User: What chemical problem does this site pose? The target is a GIY-YIG domain-containing protein from Alphaproteobacteria, and the design is an 84-residue minibinder.

Target: MKDWFVYVLLNGAHIAYTGIALDVEDRLARHNAGEGAKFTRGRGPWRLAHVEGPLSHGDALRREMAIKRDGAFKRALKRSGV

Starting binder: QNVVKNYALALIFGKNNPDPSAGFLDSLREAAKLKDKSQKEYFEKAVEKLKERKGEEIPVLGSDKTVSADTLIAALEEALKAIN

Predicted structure:
Amino acid sequence: MKDWFVYVLLNGAHIAYTGIALDVEDRLARHNAGEGAKFTRGRGPWRLAHVEGPLSHGDALRREMAIKRDGAFKRALKRSGV
Amino acid sequence: QNVVKNYALALIFGKNNPDPSAGFLDSLREAAKLKDKSQKEYFEKAVEKLKERKGEEIPVLGSDKTVSADTLIAALEEALKAIN
């Protein structure tokens, strides 16, 4: 089943956070409410910079890992000003 | 349900335009039945993005078929009418 999405968030300090979700909007809201990951708590507000999918759960996990290791991709997102 | 909303977000924020899943059109029709006006903005922005690809054939994930951007636009516009 291909219903997973990979997303990248940016904050005002241009820090990137990468994750996967079945509901991207809900996950973003949880991050901004301090109910998301330890990394994102206290570092908000977070905004969407990138969304990819739909993917299988396994493919989403693999893509998440690839993005986390791809500094050039994340730097390009920061330059686009989203 | 969330697949439709997420696909719209991928169109808006994606580096490469996303391919829809098999059954996307059925999921869109189901989402439109809910008459959830909060989805209106997502569908409007998705239409704008797909218009940049008008005339293109888009692969359907989990299938060897394609769907035209025009077909996706028409389905989204029909869903927008149903939401009103």

Advisor: The binder must cover hydrophobic side chains on the target's strands and a neighbouring helix while accommodating acidic residues and polar backbone groups. All structures and outcomes here come from computational prediction, with nothing measured in an assay.

User: What comes of mutating the binder's asparagine 2 to histidine and asparagine 17 to leucine?

Advisor: Asn2, in helix 1, rests against the target's Asp23, while loop residue Asn17 has no lasting target contact. The pair scores above the start and becomes the reference, the best design so far, on which each step builds. His2 still meets Asp23, Leu17 stays free, and the binder's Tyr7 reaches the target's Pro54. Neither mutation can be credited alone.

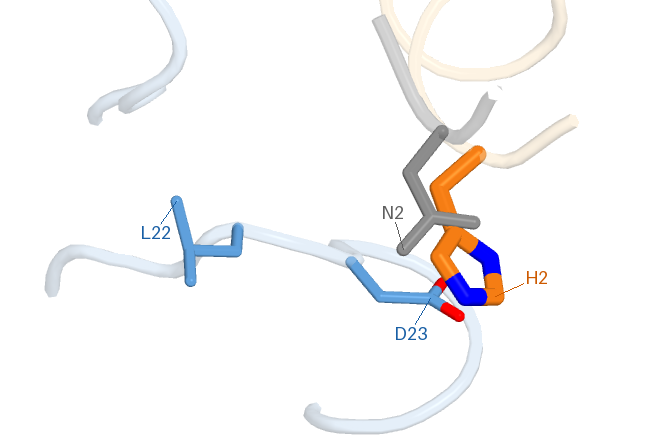
Asparagine 2 to histidine, with the old side chain gray, the new one orange, and target Leu22 and Asp23 blue. In every panel, a dashed line is a polar contact in that particular model; the text goes by what most predictions agree on, which may be fewer bonds.

User: And asparagine 84 to glutamine?

Advisor: Asn84 ends the binder chain, off the interface. The variant scores about level with the reference, which stays. Gln84 finds no partner either, so the longer amide probably matters little.

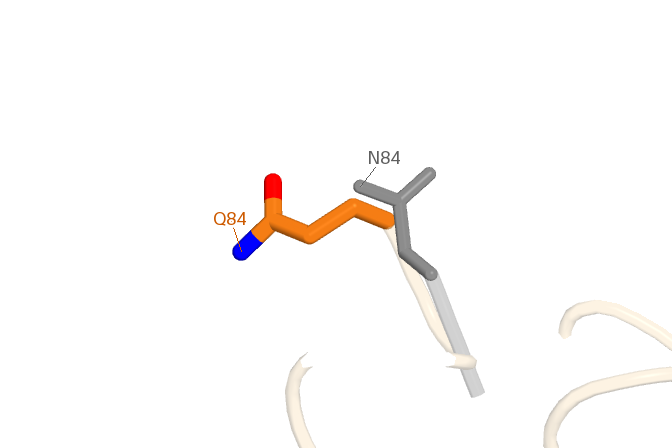
Asparagine 84 to glutamine, with no target residue close enough to draw.

User: What about alanine 10 to serine?

Advisor: Ala10, in helix 1, sits against the target's Val51. Serine scores far below the reference. The contact persists, but a hydroxyl probably pays for shedding water against this nonpolar surface.

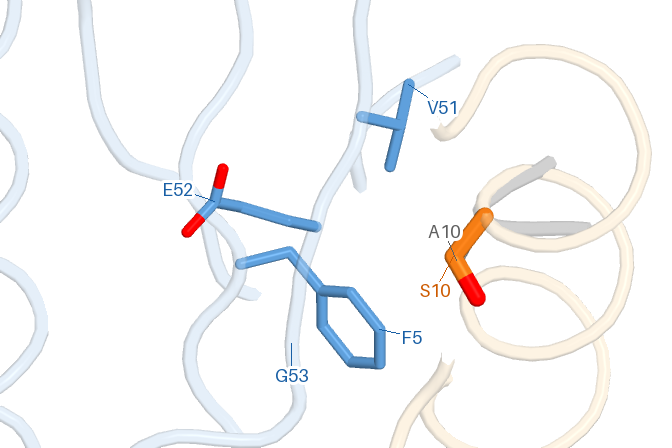
Alanine 10 to serine, with target Phe5, Val51, Glu52 and Gly53.

User: How do valine 3 to threonine and serine 27 to alanine fare together?

Advisor: Neither Val3 in helix 1 nor Ser27 in helix 2 holds a steady target contact in the reference. This step scores about the same and is not kept. Thr3 grazes the target's Phe5, which the binder's Tyr7 now also meets, apparently to little effect.

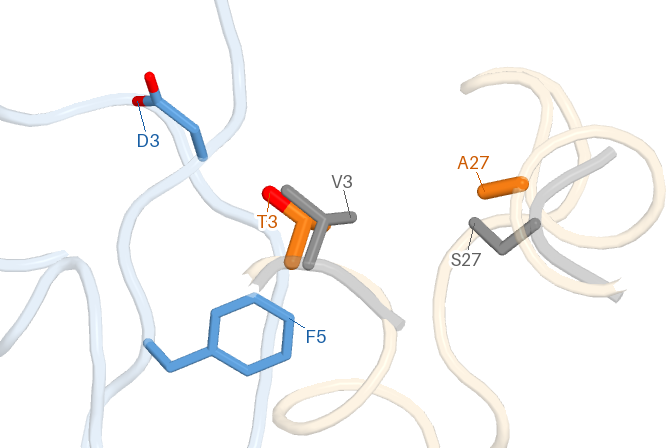
Valine 3 to threonine and serine 27 to alanine, with target Asp3 and Phe5.

User: What does proline 20 to isoleucine do?

Advisor: Pro20 lies in a binder loop without a regular target partner. The mutation scores above the reference and is carried forward. Ile20 also stays off the target, but the binder's Lys5, Ala10 and Leu61 gain packing against target Glu25, Phe5 and Lys2, respectively, while contacts around target Pro54 go. Replacing the rigid proline may let the binder settle differently.

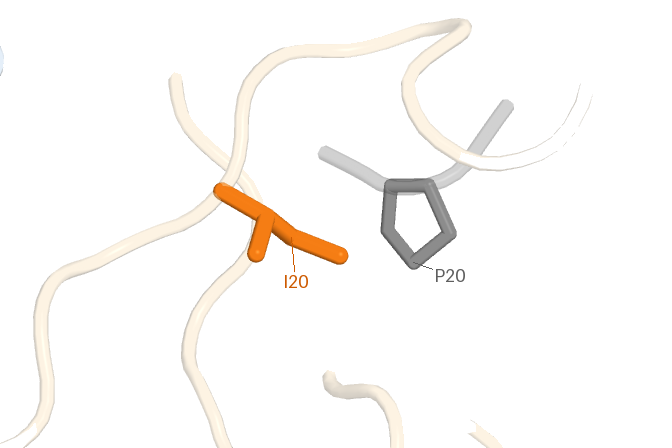
Proline 20 to isoleucine, with the old binder laid onto the new pose and no target residue near enough to draw.

User: And leucine 61 to glutamate?

Advisor: Leu61, in a loop, leans on the target's Lys2. Glutamate scores below the reference. It still touches Lys2 but gains no salt bridge, so it may bear the cost of a partly buried charge without compensation.

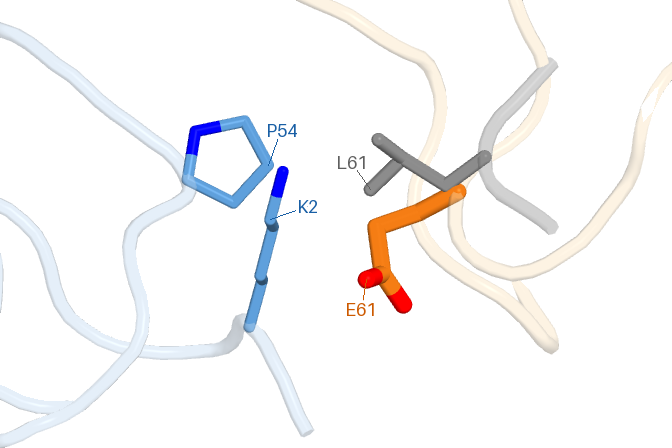
Leucine 61 to glutamate, with target Lys2 and Pro54.

User: What about phenylalanine 13 to isoleucine?

Advisor: Phe13, in helix 1, covers the target's Leu48, Ala49, His50 and Val51, and its backbone hydrogen-bonds to His50 and the backbone of Val51. This step scores far below the reference. The pose shifts, Ile13 retains only Leu48, and the binder's Leu9 and Ala10 lose target Val51 and Phe5, respectively. A short, branched side chain probably cannot replace the broad ring lying along the strand.

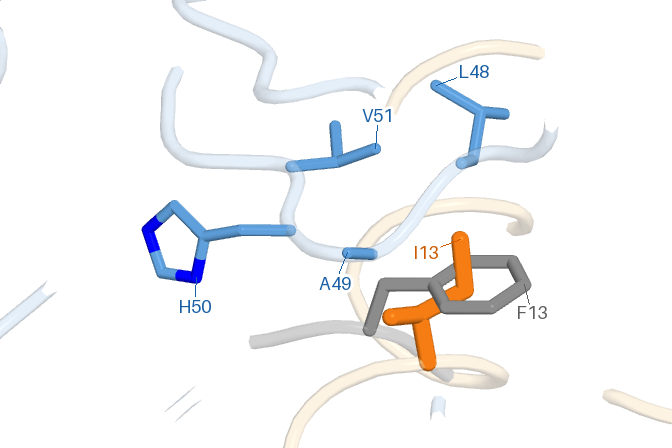
Phenylalanine 13 to isoleucine, with target Leu48, Ala49, His50 and Val51.

User: How does proline 18 to leucine fare?

Advisor: Pro18, in a loop, only brushes the target's Gly53 and Pro54. With leucine, the design scores far below the reference. Leu18 reaches target Leu55, and the binder's Tyr7 regains Pro54. These added contacts do not explain the drop, though proline may help shape the loop.

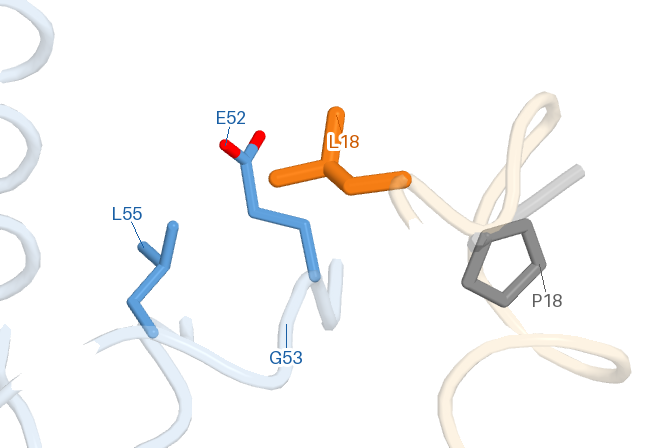
Proline 18 to leucine, with the old binder laid onto the new pose beside target Glu52, Gly53 and Leu55.

User: What of leucine 9 to phenylalanine with proline 18 to aspartate?

Advisor: Leu9, in helix 1, nestles among the target's Val24, Leu48 and Val51, while Pro18 skims target Gly53 and Pro54. Together the mutations score far below the reference, and no reliable pose emerges. The ring may crowd the hydrophobic patch, but replacing Pro18 is already costly with leucine, so either mutation could be responsible.

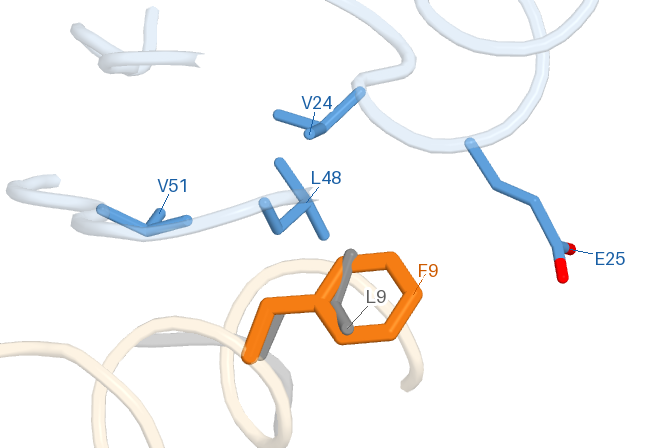
Leucine 9 to phenylalanine, with target Val24, Glu25, Leu48 and Val51.

User: And tyrosine 42 to phenylalanine?

Advisor: Tyr42, in helix 3, lies against the target's Glu25 and hydrogen-bonds to it. Phenylalanine scores on a par with the reference and is not adopted. Without the hydroxyl, the ring has no lasting target contact, which suggests that tyrosine's interaction brings little net benefit.

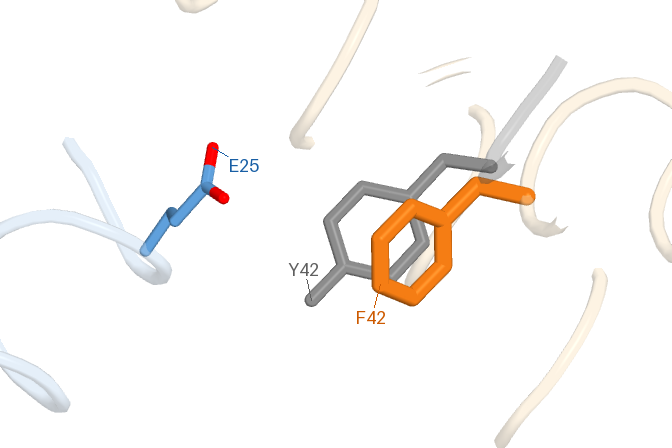
Tyrosine 42 to phenylalanine, with target Glu25.

User: What does histidine 2 to aspartate do?

Advisor: His2 rests on the target's Asp23. The mutant scores below the reference. Asp2 hardly reaches Asp23, plausibly because the two negative charges repel.

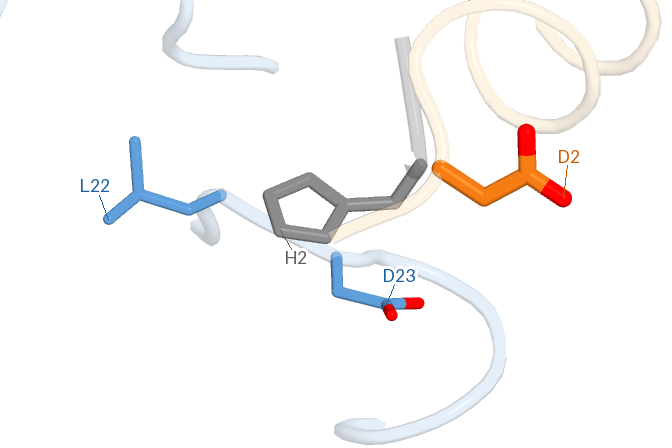
Histidine 2 to aspartate, with target Leu22 and Asp23.

User: What about phenylalanine 13 to valine?

Advisor: Phe13 spans the target strand from Leu48 to Val51. Valine scores far below the reference. It touches the same residues, but the binder's Leu9, Ala10 and Leu61 lose target Val51, Phe5 and Lys2, respectively. As with isoleucine, removing the ring seems to unsettle the surrounding packing.

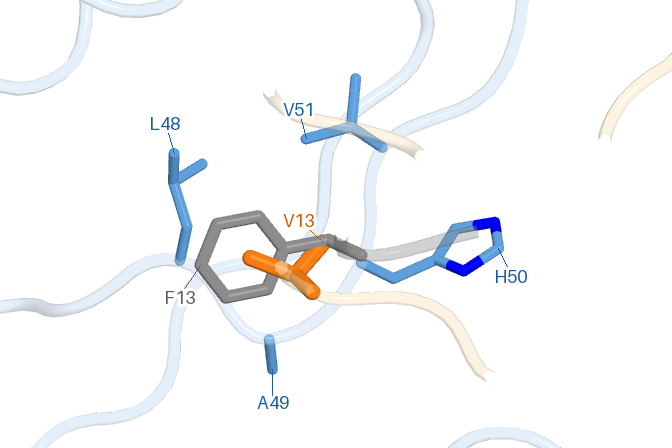
Phenylalanine 13 to valine, with target Leu48, Ala49, His50 and Val51.

User: How do alanine 10 to leucine and serine 38 to alanine fare?

Advisor: Ala10 fits against the target's Phe5 and Val51, while Ser38, in helix 3, has no steady target partner. The pair scores far below the reference, and the binder cannot be placed with confidence. Leucine may be too bulky for alanine's space, although this step does not separate the mutations.

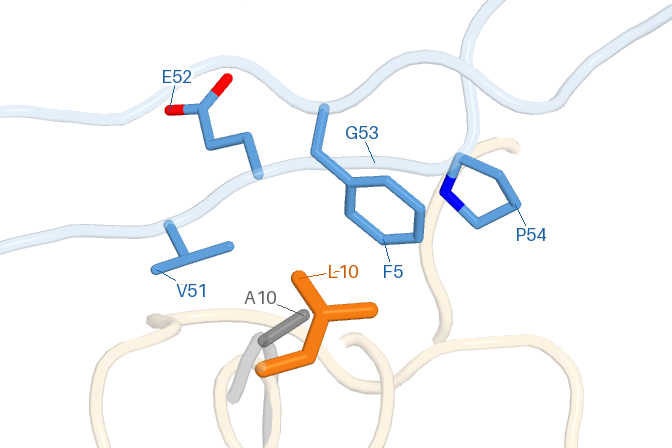
Alanine 10 to leucine, with target Phe5, Val51, Glu52, Gly53 and Pro54.

User: And asparagine 6 to proline?

Advisor: Asn6, in helix 1, touches the target's Phe5 and Val24 and hydrogen-bonds to the target backbone at Leu22 and Val24. Proline scores far below the reference, leaving the pose uncertain. It lacks the side-chain amide and tends to disrupt helices, and either could account for the loss.

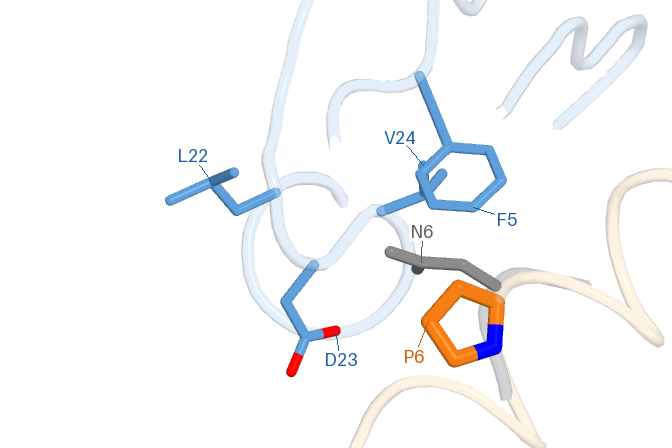
Asparagine 6 to proline, with target Phe5, Leu22, Asp23 and Val24.

User: What comes of tyrosine 42 to asparagine?

Advisor: Tyr42 meets the target's Glu25 through packing and a hydrogen bond. Asparagine scores above the reference, and this design takes its place. Asn42 keeps a hydrogen bond to Glu25, the binder's Gln39 adds another, and Leu9 now touches it too. The binder's Lys5 moves its salt bridge from Glu25 to target Asp23. Since losing the bond with phenylalanine changes little, the gain may come from a smaller polar residue permitting this rearrangement.

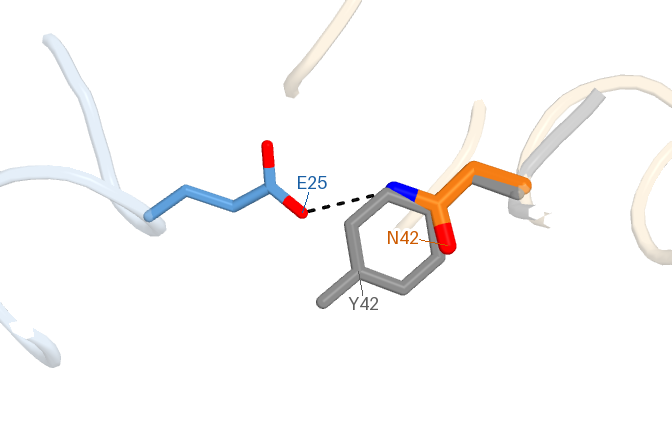
Tyrosine 42 to asparagine, with target Glu25.

User: What about tyrosine 7 to valine with leucine 61 to glutamate?

Advisor: Tyr7, in helix 1, lightly touches the target's Phe5 and Pro54, and Leu61 lies against target Lys2. This step scores below the new reference. Val7 settles on Phe5, and Glu61 stays by Lys2. Glutamate's earlier cost could explain the result, leaving valine's effect unknown.

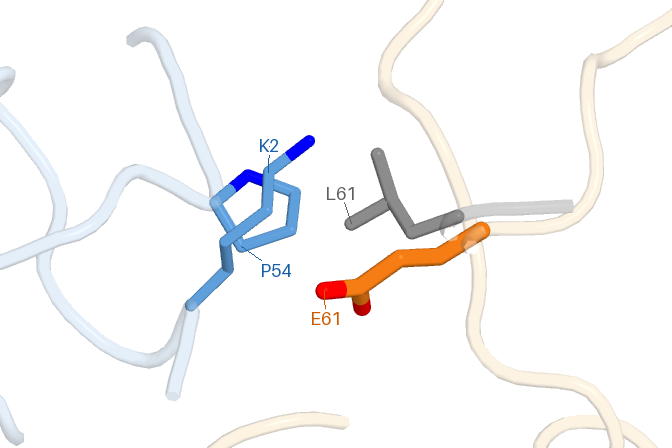
Leucine 61 to glutamate, with target Lys2 and Pro54.

User: And asparagine 6 to proline in this reference?

Advisor: Asn6 still contacts the target's Phe5 and Val24 and bonds to the backbone of Leu22 and Val24. Again proline scores far below the reference, with no dependable pose. The rearranged contacts around target Glu25 apparently cannot compensate.

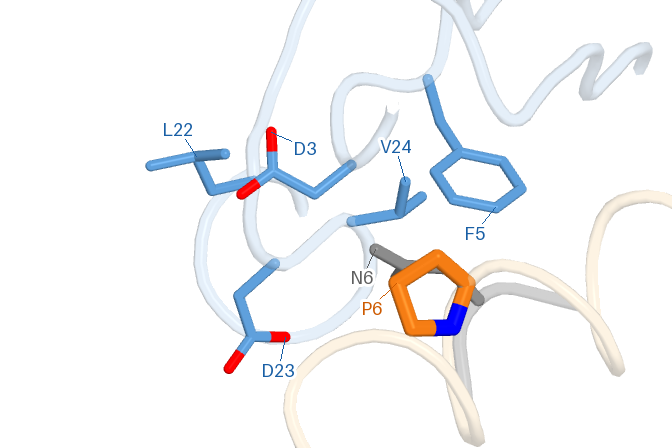
Asparagine 6 to proline, with the variant laid onto the earlier design's pose beside target Asp3, Phe5, Leu22, Asp23 and Val24.

User: Which design is best overall?

Advisor: It carries asparagine 2 to histidine, asparagine 17 to leucine, proline 20 to isoleucine and tyrosine 42 to asparagine. It scores far above the start, and its interface is confidently predicted.

Final binder: QHVVKNYALALIFGKNLPDISAGFLDSLREAAKLKDKSQKENFEKAVEKLKERKGEEIPVLGSDKTVSADTLIAALEEALKAIN

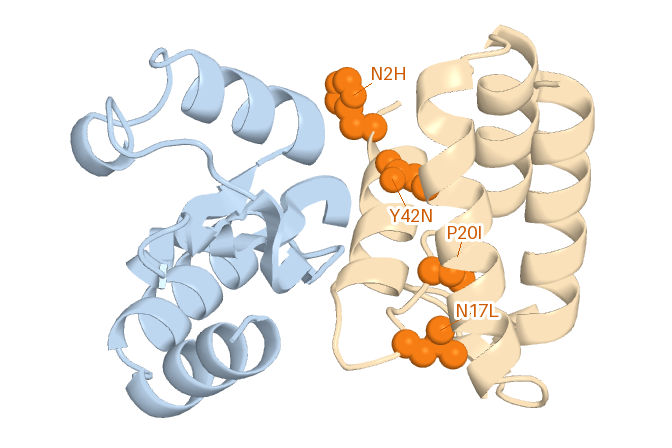
The final complex, with the target pale blue, the binder pale orange and side chains that differ from the start as orange spheres.

User: What does this target want from a binder?

Advisor: The predictions favor an interface carried by the binder's helix 1. Asn6 offers an amide to the target backbone, Leu9 fills the patch formed by target Val24, Leu48 and Val51, small nonpolar Ala10 fits against target Phe5 and Val51, and Phe13 lays an aromatic ring along the strand.

At the acidic edge, they favor polar or positive partners: the binder's His2 and Lys5 for target Asp23, and its Gln39 and Asn42 for target Glu25. In the binder's loops, they prefer Pro18, Ile20 and Leu61. They disfavor proline at binder position 6, serine and possibly bulk at 10, smaller branched residues at 13, leucine at 18, and negative charge at 2 or 61.